Researcher: The target is the Holliday junction resolvase RecU from Mesomycoplasma hyopneumoniae.

Target sequence: MFFPIFSFFLPKSEKKLNMLYMNHKNRGMFLEKIINNTIEFYCENGIGIFHKKNLDISFKAVSKDLAVNDAFIFKKSTVDYYGIYKGIFVAFEAKSTNENVLNLKQIPEHQLSYLQKIREHFGCAFFIIFFKQLEKFYIVSIDKINLSWKSIPVAFLQKEGFEIPLTYPGIIDFIGYIDQMI

Starting minibinder: MLWRRWWRRRRGRGGRRLPDPTIEEALDLVDELTEGRSEEQRRRYREEIKAEPDAELIQEFIEILKEMR

The predicted pose of the binder on its target:
Amino acid sequence: MFFPIFSFFLPKSEKKLNMLYMNHKNRGMFLEKIINNTIEFYCENGIGIFHKKNLDISFKAVSKDLAVNDAFIFKKSTVDYYGIYKGIFVAFEAKSTNENVLNLKQIPEHQLSYLQKIREHFGCAFFIIFFKQLEKFYIVSIDKINLSWKSIPVAFLQKEGFEIPLTYPGIIDFIGYIDQMI
Amino acid sequence: MLWRRWWRRRRGRGGRRLPDPTIEEALDLVDELTEGRSEEQRRRYREEIKAEPDAELIQEFIEILKEMR
Repeated sequence: MFFPIFSFFLPKSEKKLNMLYMNHKNRGMFLEKIINNTIEFYCENGIGIFHKKNLDISFKAVSKDLAVNDAFIFKKSTVDYYGIYKGIFVAFEAKSTNENVLNLKQIPEHQLSYLQKIREHFGCAFFIIFFKQLEKFYIVSIDKINLSWKSIPVAFLQKEGFEIPLTYPGIIDFIGYIDQMI
Repeated sequence: MLWRRWWRRRRGRGGRRLPDPTIEEALDLVDELTEGRSEEQRRRYREEIKAEPDAELIQEFIEILKEMR
């Protein structure tokens, strides 16, 4: 129940619950929810087009018992989010951490390689990072990062990136920082 | 501001203003949930909520603040 007085105004079954409950088996990614809210706003208001990349999943062995037994990711060479803004292709990763550093070794190499390729083709590539202990969001261009580093401390992001404040009622307005990258 | 209008239209509910005592309870809870933020940011939240005291917007924001902690 969201809150006592508000819950009887919300449709339990449809618009909001379905959008918020999709993929709850993916363990309720908080940052993903906030970014999804934000990019939906951009798309519907003609500001930019952004989408979350879904996993490409295939099943090899369904014939044994009609259950899904051998699911695998069919394609691994892309990032979590992509879009187009002012004619420029945009790709970015969203990461959350409970520490005061972003561990680059936790990022799959294919995601880093993809971001580098986007830059090589004059696209825009960056990270959005949520530091849970600080309750702060940061954005940083991949151009500011040496991808061979083990980690990126929050102090570096405070210098070379930008903090994105949370805005009522629940978005992080990152588009203005993209303007500085293109 | 643009976000708030869009968010309300998307839900199709428009015009559901909280009663004044409930708004004050929500503002107090937001103040509690944002205790570590700057006074300027907390004041901004109060002003934005008062400017658009929609039940669903406030609910969403409170749940987001709880999830951040």

Modeller: All structures and outcomes here are computed predictions, not experimental measurements.

Researcher: Could E to Y at position 67, with M to H at 68, give the binder a tighter hold?

Modeller: No, a far looser one is predicted. Binder E67 forms a salt bridge with target K33, and M68 sits against the target's F30, F130, E135, F137 and L166. The candidate has no reliable pose. Losing the charge pair and putting polar histidine in a greasy site could both hurt.

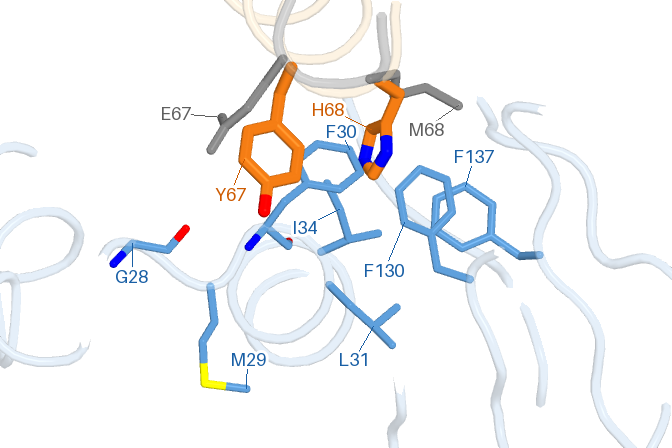
E to Y at 67 and M to H at 68, overlaid on the earlier pose near target F30, I34, F130 and F137, with old side chains gray, new ones orange and target residues blue. These views use one predicted model apiece and draw its polar contacts as dashes; the discussion ignores those that don't recur across predictions.

Researcher: Does R to H at position 37 reduce predicted affinity?

Modeller: No, it raises it, and this becomes the running best. In a binder loop, arginine's salt bridge to target E135 gives way to a hydrogen bond and packing from histidine. The shorter side chain may fit more snugly, though the pose shifts and other contacts change too.

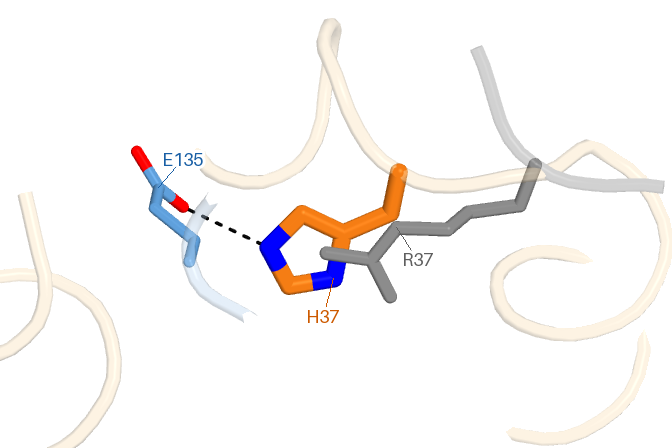
R to H at 37, beside target E135.

Researcher: Relative to the running best, would M to L at position 68, with R to A at 69, be expected to raise or lower binding?

Modeller: Lower it, most likely. Leucine misses target F137 and L166, which methionine reaches, and alanine loses the backbone hydrogen bond to target K132. The pose moves, and binder H37 loses its hydrogen bond. Either substitution could be responsible.

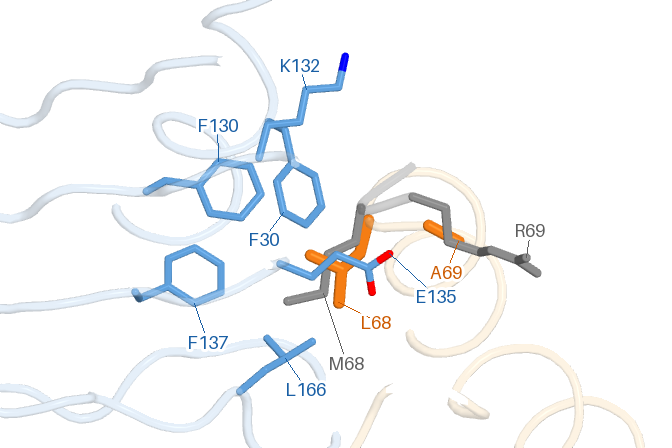
M to L at 68 and R to A at 69, among target F30, F130, K132, E135, F137 and L166.

Researcher: Could I to P at position 58 tighten the hold?

Modeller: No, the modelled hold is far looser, with no dependable pose. Binder I58, in helix 4, rests against target Y168. Proline lacks a backbone amide hydrogen and probably distorts that helix, which carries much of the interface.

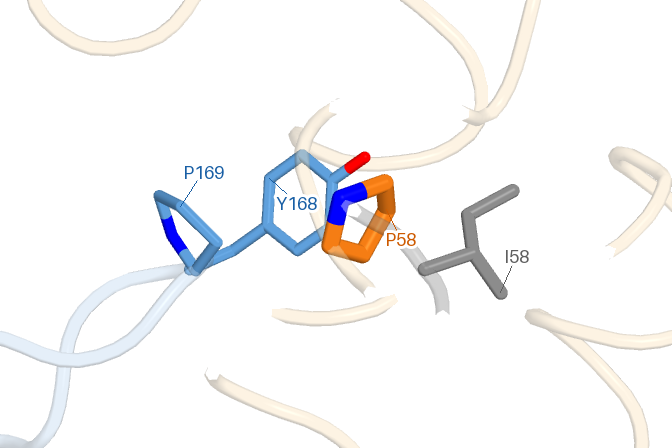
I to P at 58, overlaid on the earlier pose near target Y168 and P169.

Researcher: Does W to I at position 3 reduce affinity?

Modeller: No, predicted affinity stays about the same, so tryptophan remains. In helix 1, isoleucine keeps target F41 and I171 but gives up T167. Binder W7 gains target N37 and G170, and binder R10 hydrogen-bonds to that asparagine, perhaps compensating.

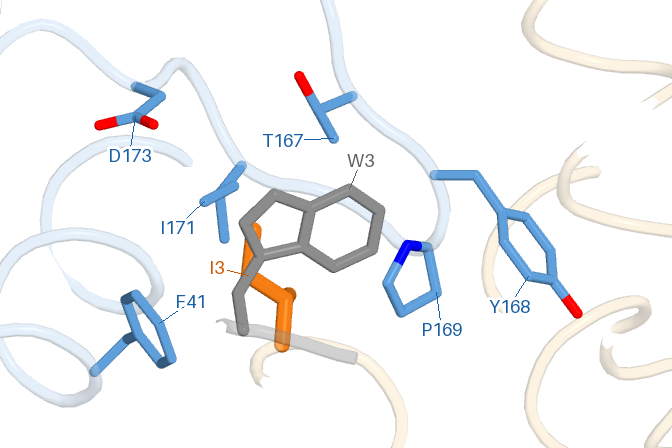
W to I at 3, near target F41, T167 and I171.

Researcher: Would L to M at position 57 raise or lower binding?

Modeller: Neither; predicted binding is about level, and the running best stands. Both hydrophobic side chains lie against target Y168 and P169 from helix 4. Small gains elsewhere, including binder R10 bonding to target N37, bring no clear benefit.

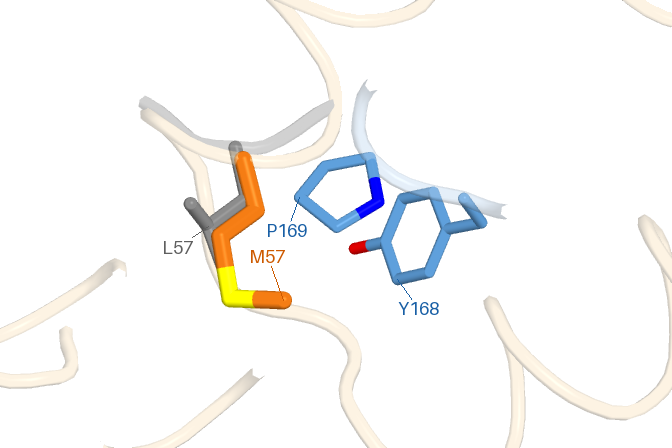
L to M at 57 beside target Y168 and P169, with the old binder overlaid on the new pose.

Researcher: Could R to Y at position 9, with E to V at 67, give a tighter hold?

Modeller: No, a looser one is expected. Position 9 has no stable target contact either way. Valine still touches target F30 but cannot pair with K33. That lost salt bridge is the likelier cause, although the substitutions come together.

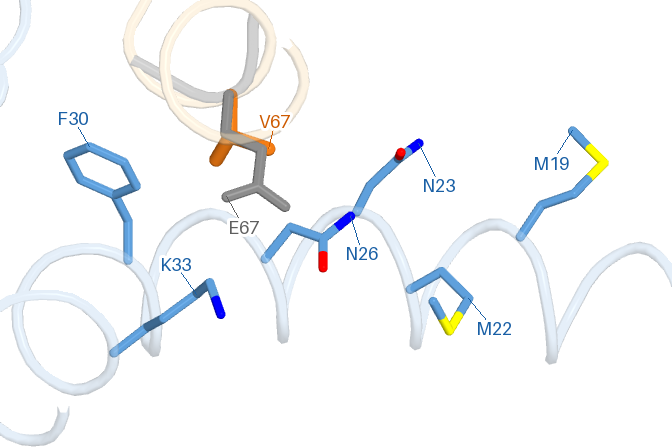
E to V at 67, near target F30 and K33.

Researcher: Does L to R at position 2 reduce affinity?

Modeller: No, it is predicted to leave it much as is, and leucine stays. Binder L2 leans on target F41, whereas arginine only grazes it. This contact near the chain's end may matter little, or fresh packing by binder W7 and I64 may offset its loss.

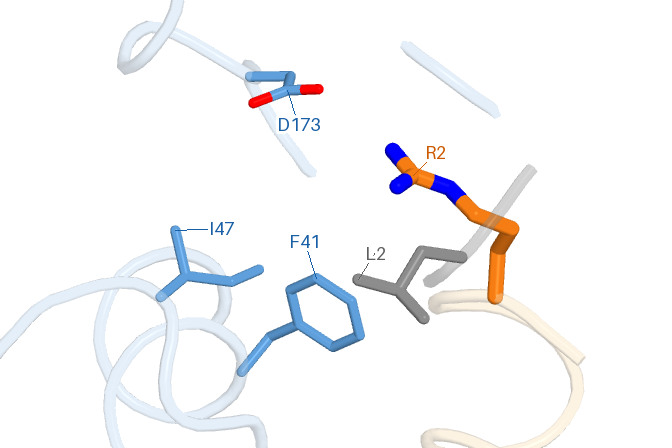
L to R at 2, near target F41, I47 and D173.

Researcher: Would E to D at position 52 be expected to raise or lower binding?

Modeller: Neither, most likely, so it is not kept. The pose shifts, and both this loop residue and binder E48 lose hydrogen bonds to target Y168. Binder Y45 gains one to the backbone of target L166. These polar links appear interchangeable.

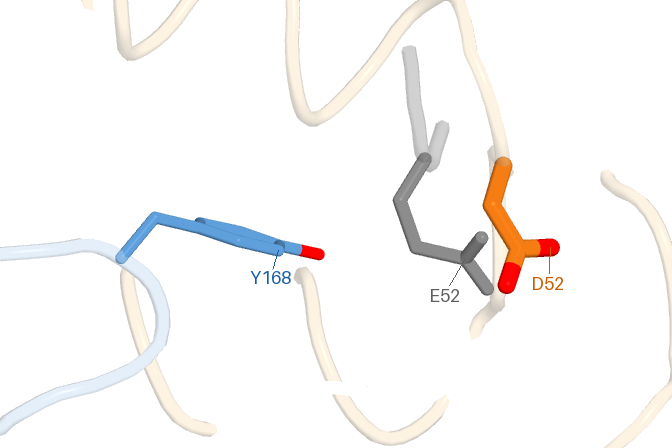
E to D at 52, near target Y168.

Researcher: Could W to I at position 3 and L to M at 57 together tighten the hold?

Modeller: Yes, a tighter hold is predicted, making this the running best. Binder I3 retains target F41 and I171, and M57 retains Y168 and P169. Binder W7 and R10 gain the contacts seen with I3 alone, while target Y168 loses binder I58 and its hydrogen bonds to E48 and E52. Neither substitution helps alone, and the contacts don't explain why the pair does.

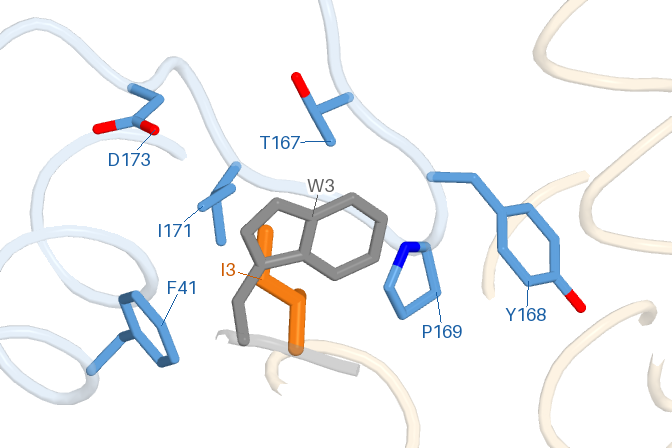
W to I at 3 in the paired candidate, near target F41, T167 and I171.

Researcher: Does M to A at position 68 reduce affinity?

Modeller: Yes, the prediction is that it does. Alanine keeps only target F30, abandoning F130, E135, F137 and L166. Extra packing by binder I64 does not make up for it. This lone substitution suggests that the largely hydrophobic site needs a long side chain to fill it.

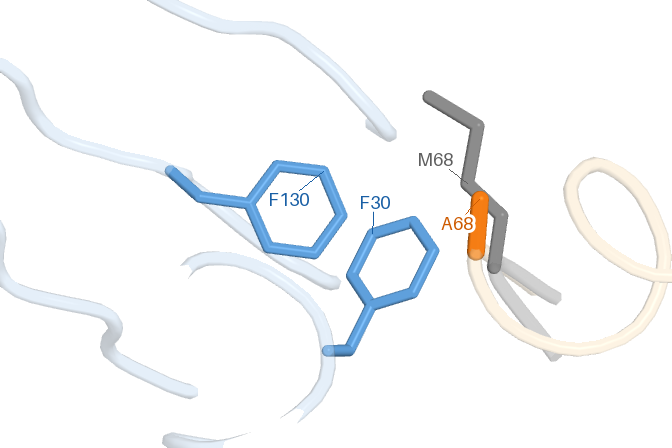
M to A at 68 near target F30 and F130, with the old binder overlaid on the new pose.

Researcher: Would R to N at position 4, with E to F at 67, raise or lower binding?

Modeller: Lower it, according to the prediction. Binder R4 lies against target Y168, which the shorter asparagine hardly reaches. Phenylalanine keeps target F30 and adds N26 and a backbone hydrogen bond to K132, but drops the K33 salt bridge. Either loss might account for the result.

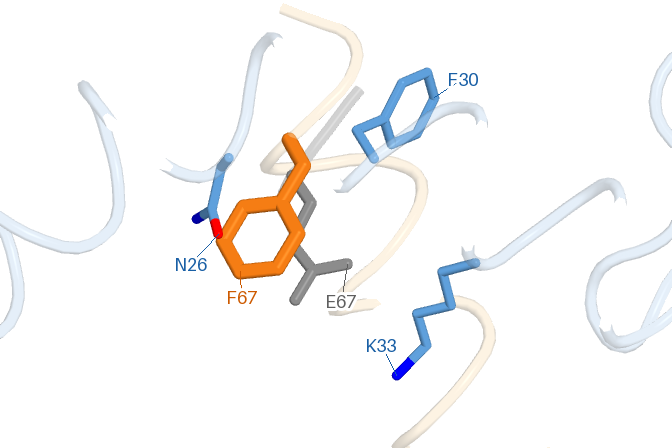
E to F at 67 in the paired candidate, near target N26, F30 and K33.

Researcher: Could I to W at position 49 give a tighter hold?

Modeller: No, the computed hold is looser. From helix 3, isoleucine nestles against target Y168, while tryptophan only brushes it. The large ring probably cannot settle into the same space.

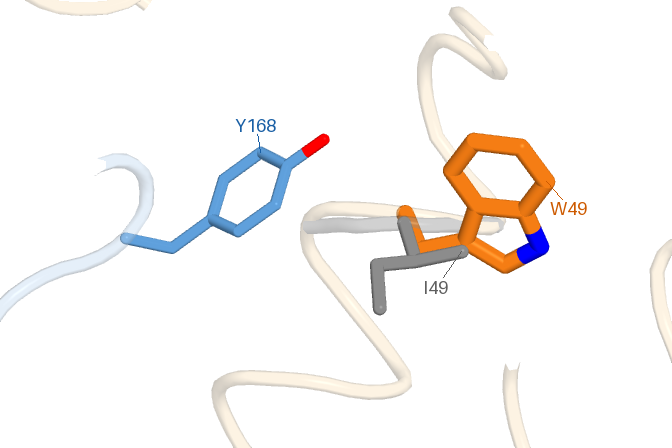
I to W at 49 near target Y168, with the old binder overlaid on the new pose.

Researcher: Does E to Y at position 48, with I to V at 49, reduce affinity?

Modeller: Yes, predicted affinity falls. Tyrosine meets target Y168 as glutamate does, but valine scarcely touches it, and new contacts from binder E52 do not rescue the candidate. With tryptophan also fitting poorly, isoleucine may be the best-matched size, though position 48 could contribute.

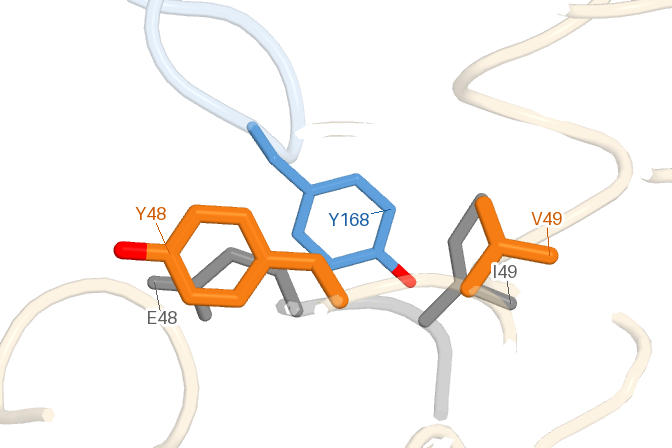
E to Y at 48 and I to V at 49, beside target Y168.

Researcher: Would E to F at position 67 alone be expected to raise or lower binding?

Modeller: Lower it, most likely. Phenylalanine touches target F30 and bonds to K132 through its backbone, but the salt bridge to K33 goes. Binder E60 takes up that lysine, yet the candidate still falls short. This suggests that the acid serves best at 67, consistent with the tyrosine and valine candidates.

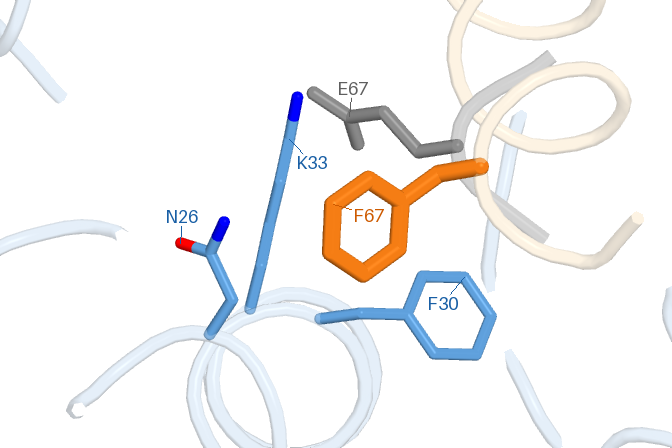
E to F at 67 alone, near target N26, F30 and K33.

Researcher: Could R to K at position 10 tighten the hold?

Modeller: No, the predicted hold stays similar, so arginine remains. Lysine preserves the hydrogen bond to target N37 and the packing and salt bridge with E40. Either long, positive side chain seems to serve.

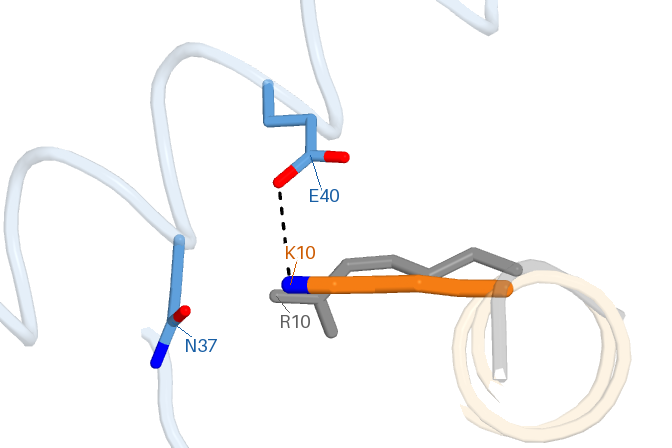
R to K at 10 near target N37 and E40, with the old binder overlaid on the new pose.

Researcher: Which design is best overall?

Modeller: The one carrying R to H at 37, W to I at 3 and L to M at 57. It is predicted to bind far better than the start, with a confidently modelled interface.

Final sequence: MLIRRWWRRRRGRGGRRLPDPTIEEALDLVDELTEGHSEEQRRRYREEIKAEPDAEMIQEFIEILKEMR

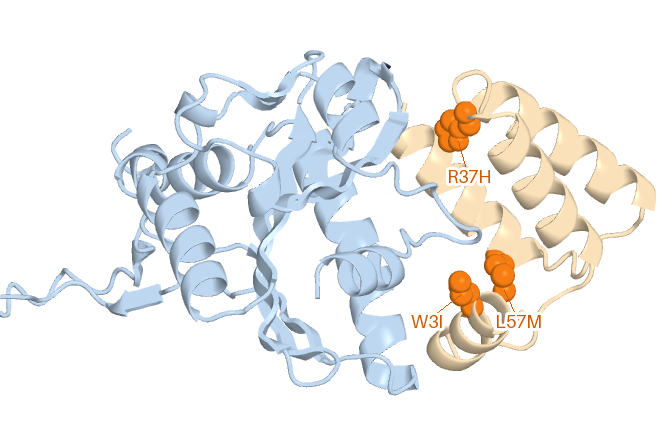
The whole final complex, with the target pale blue, the binder pale orange and side chains that differ from the start as orange spheres.

Researcher: What does this target want from a binder?

Modeller: The predictions favor hydrophobic packing edged by polar partners. Binder helix 4 supplies methionine at 68 for the site around target F30, F130 and F137, with I64 alongside and glutamate at 67 facing target K33. Around target Y168 and P169, they favor binder I49 and M57, the latter together with I3 against target F41 and I171. Binder W6, W7 and F61 also line the interface, though their importance is untested. Histidine at 37 suits target E135, and a positive residue at 10 suits target E40. Positions 2 and 52 appear tolerant.

The predictions argue against shortening residue 68, replacing the acid at 67 with a hydrophobic side chain, resizing residue 49, or putting proline inside helix 4.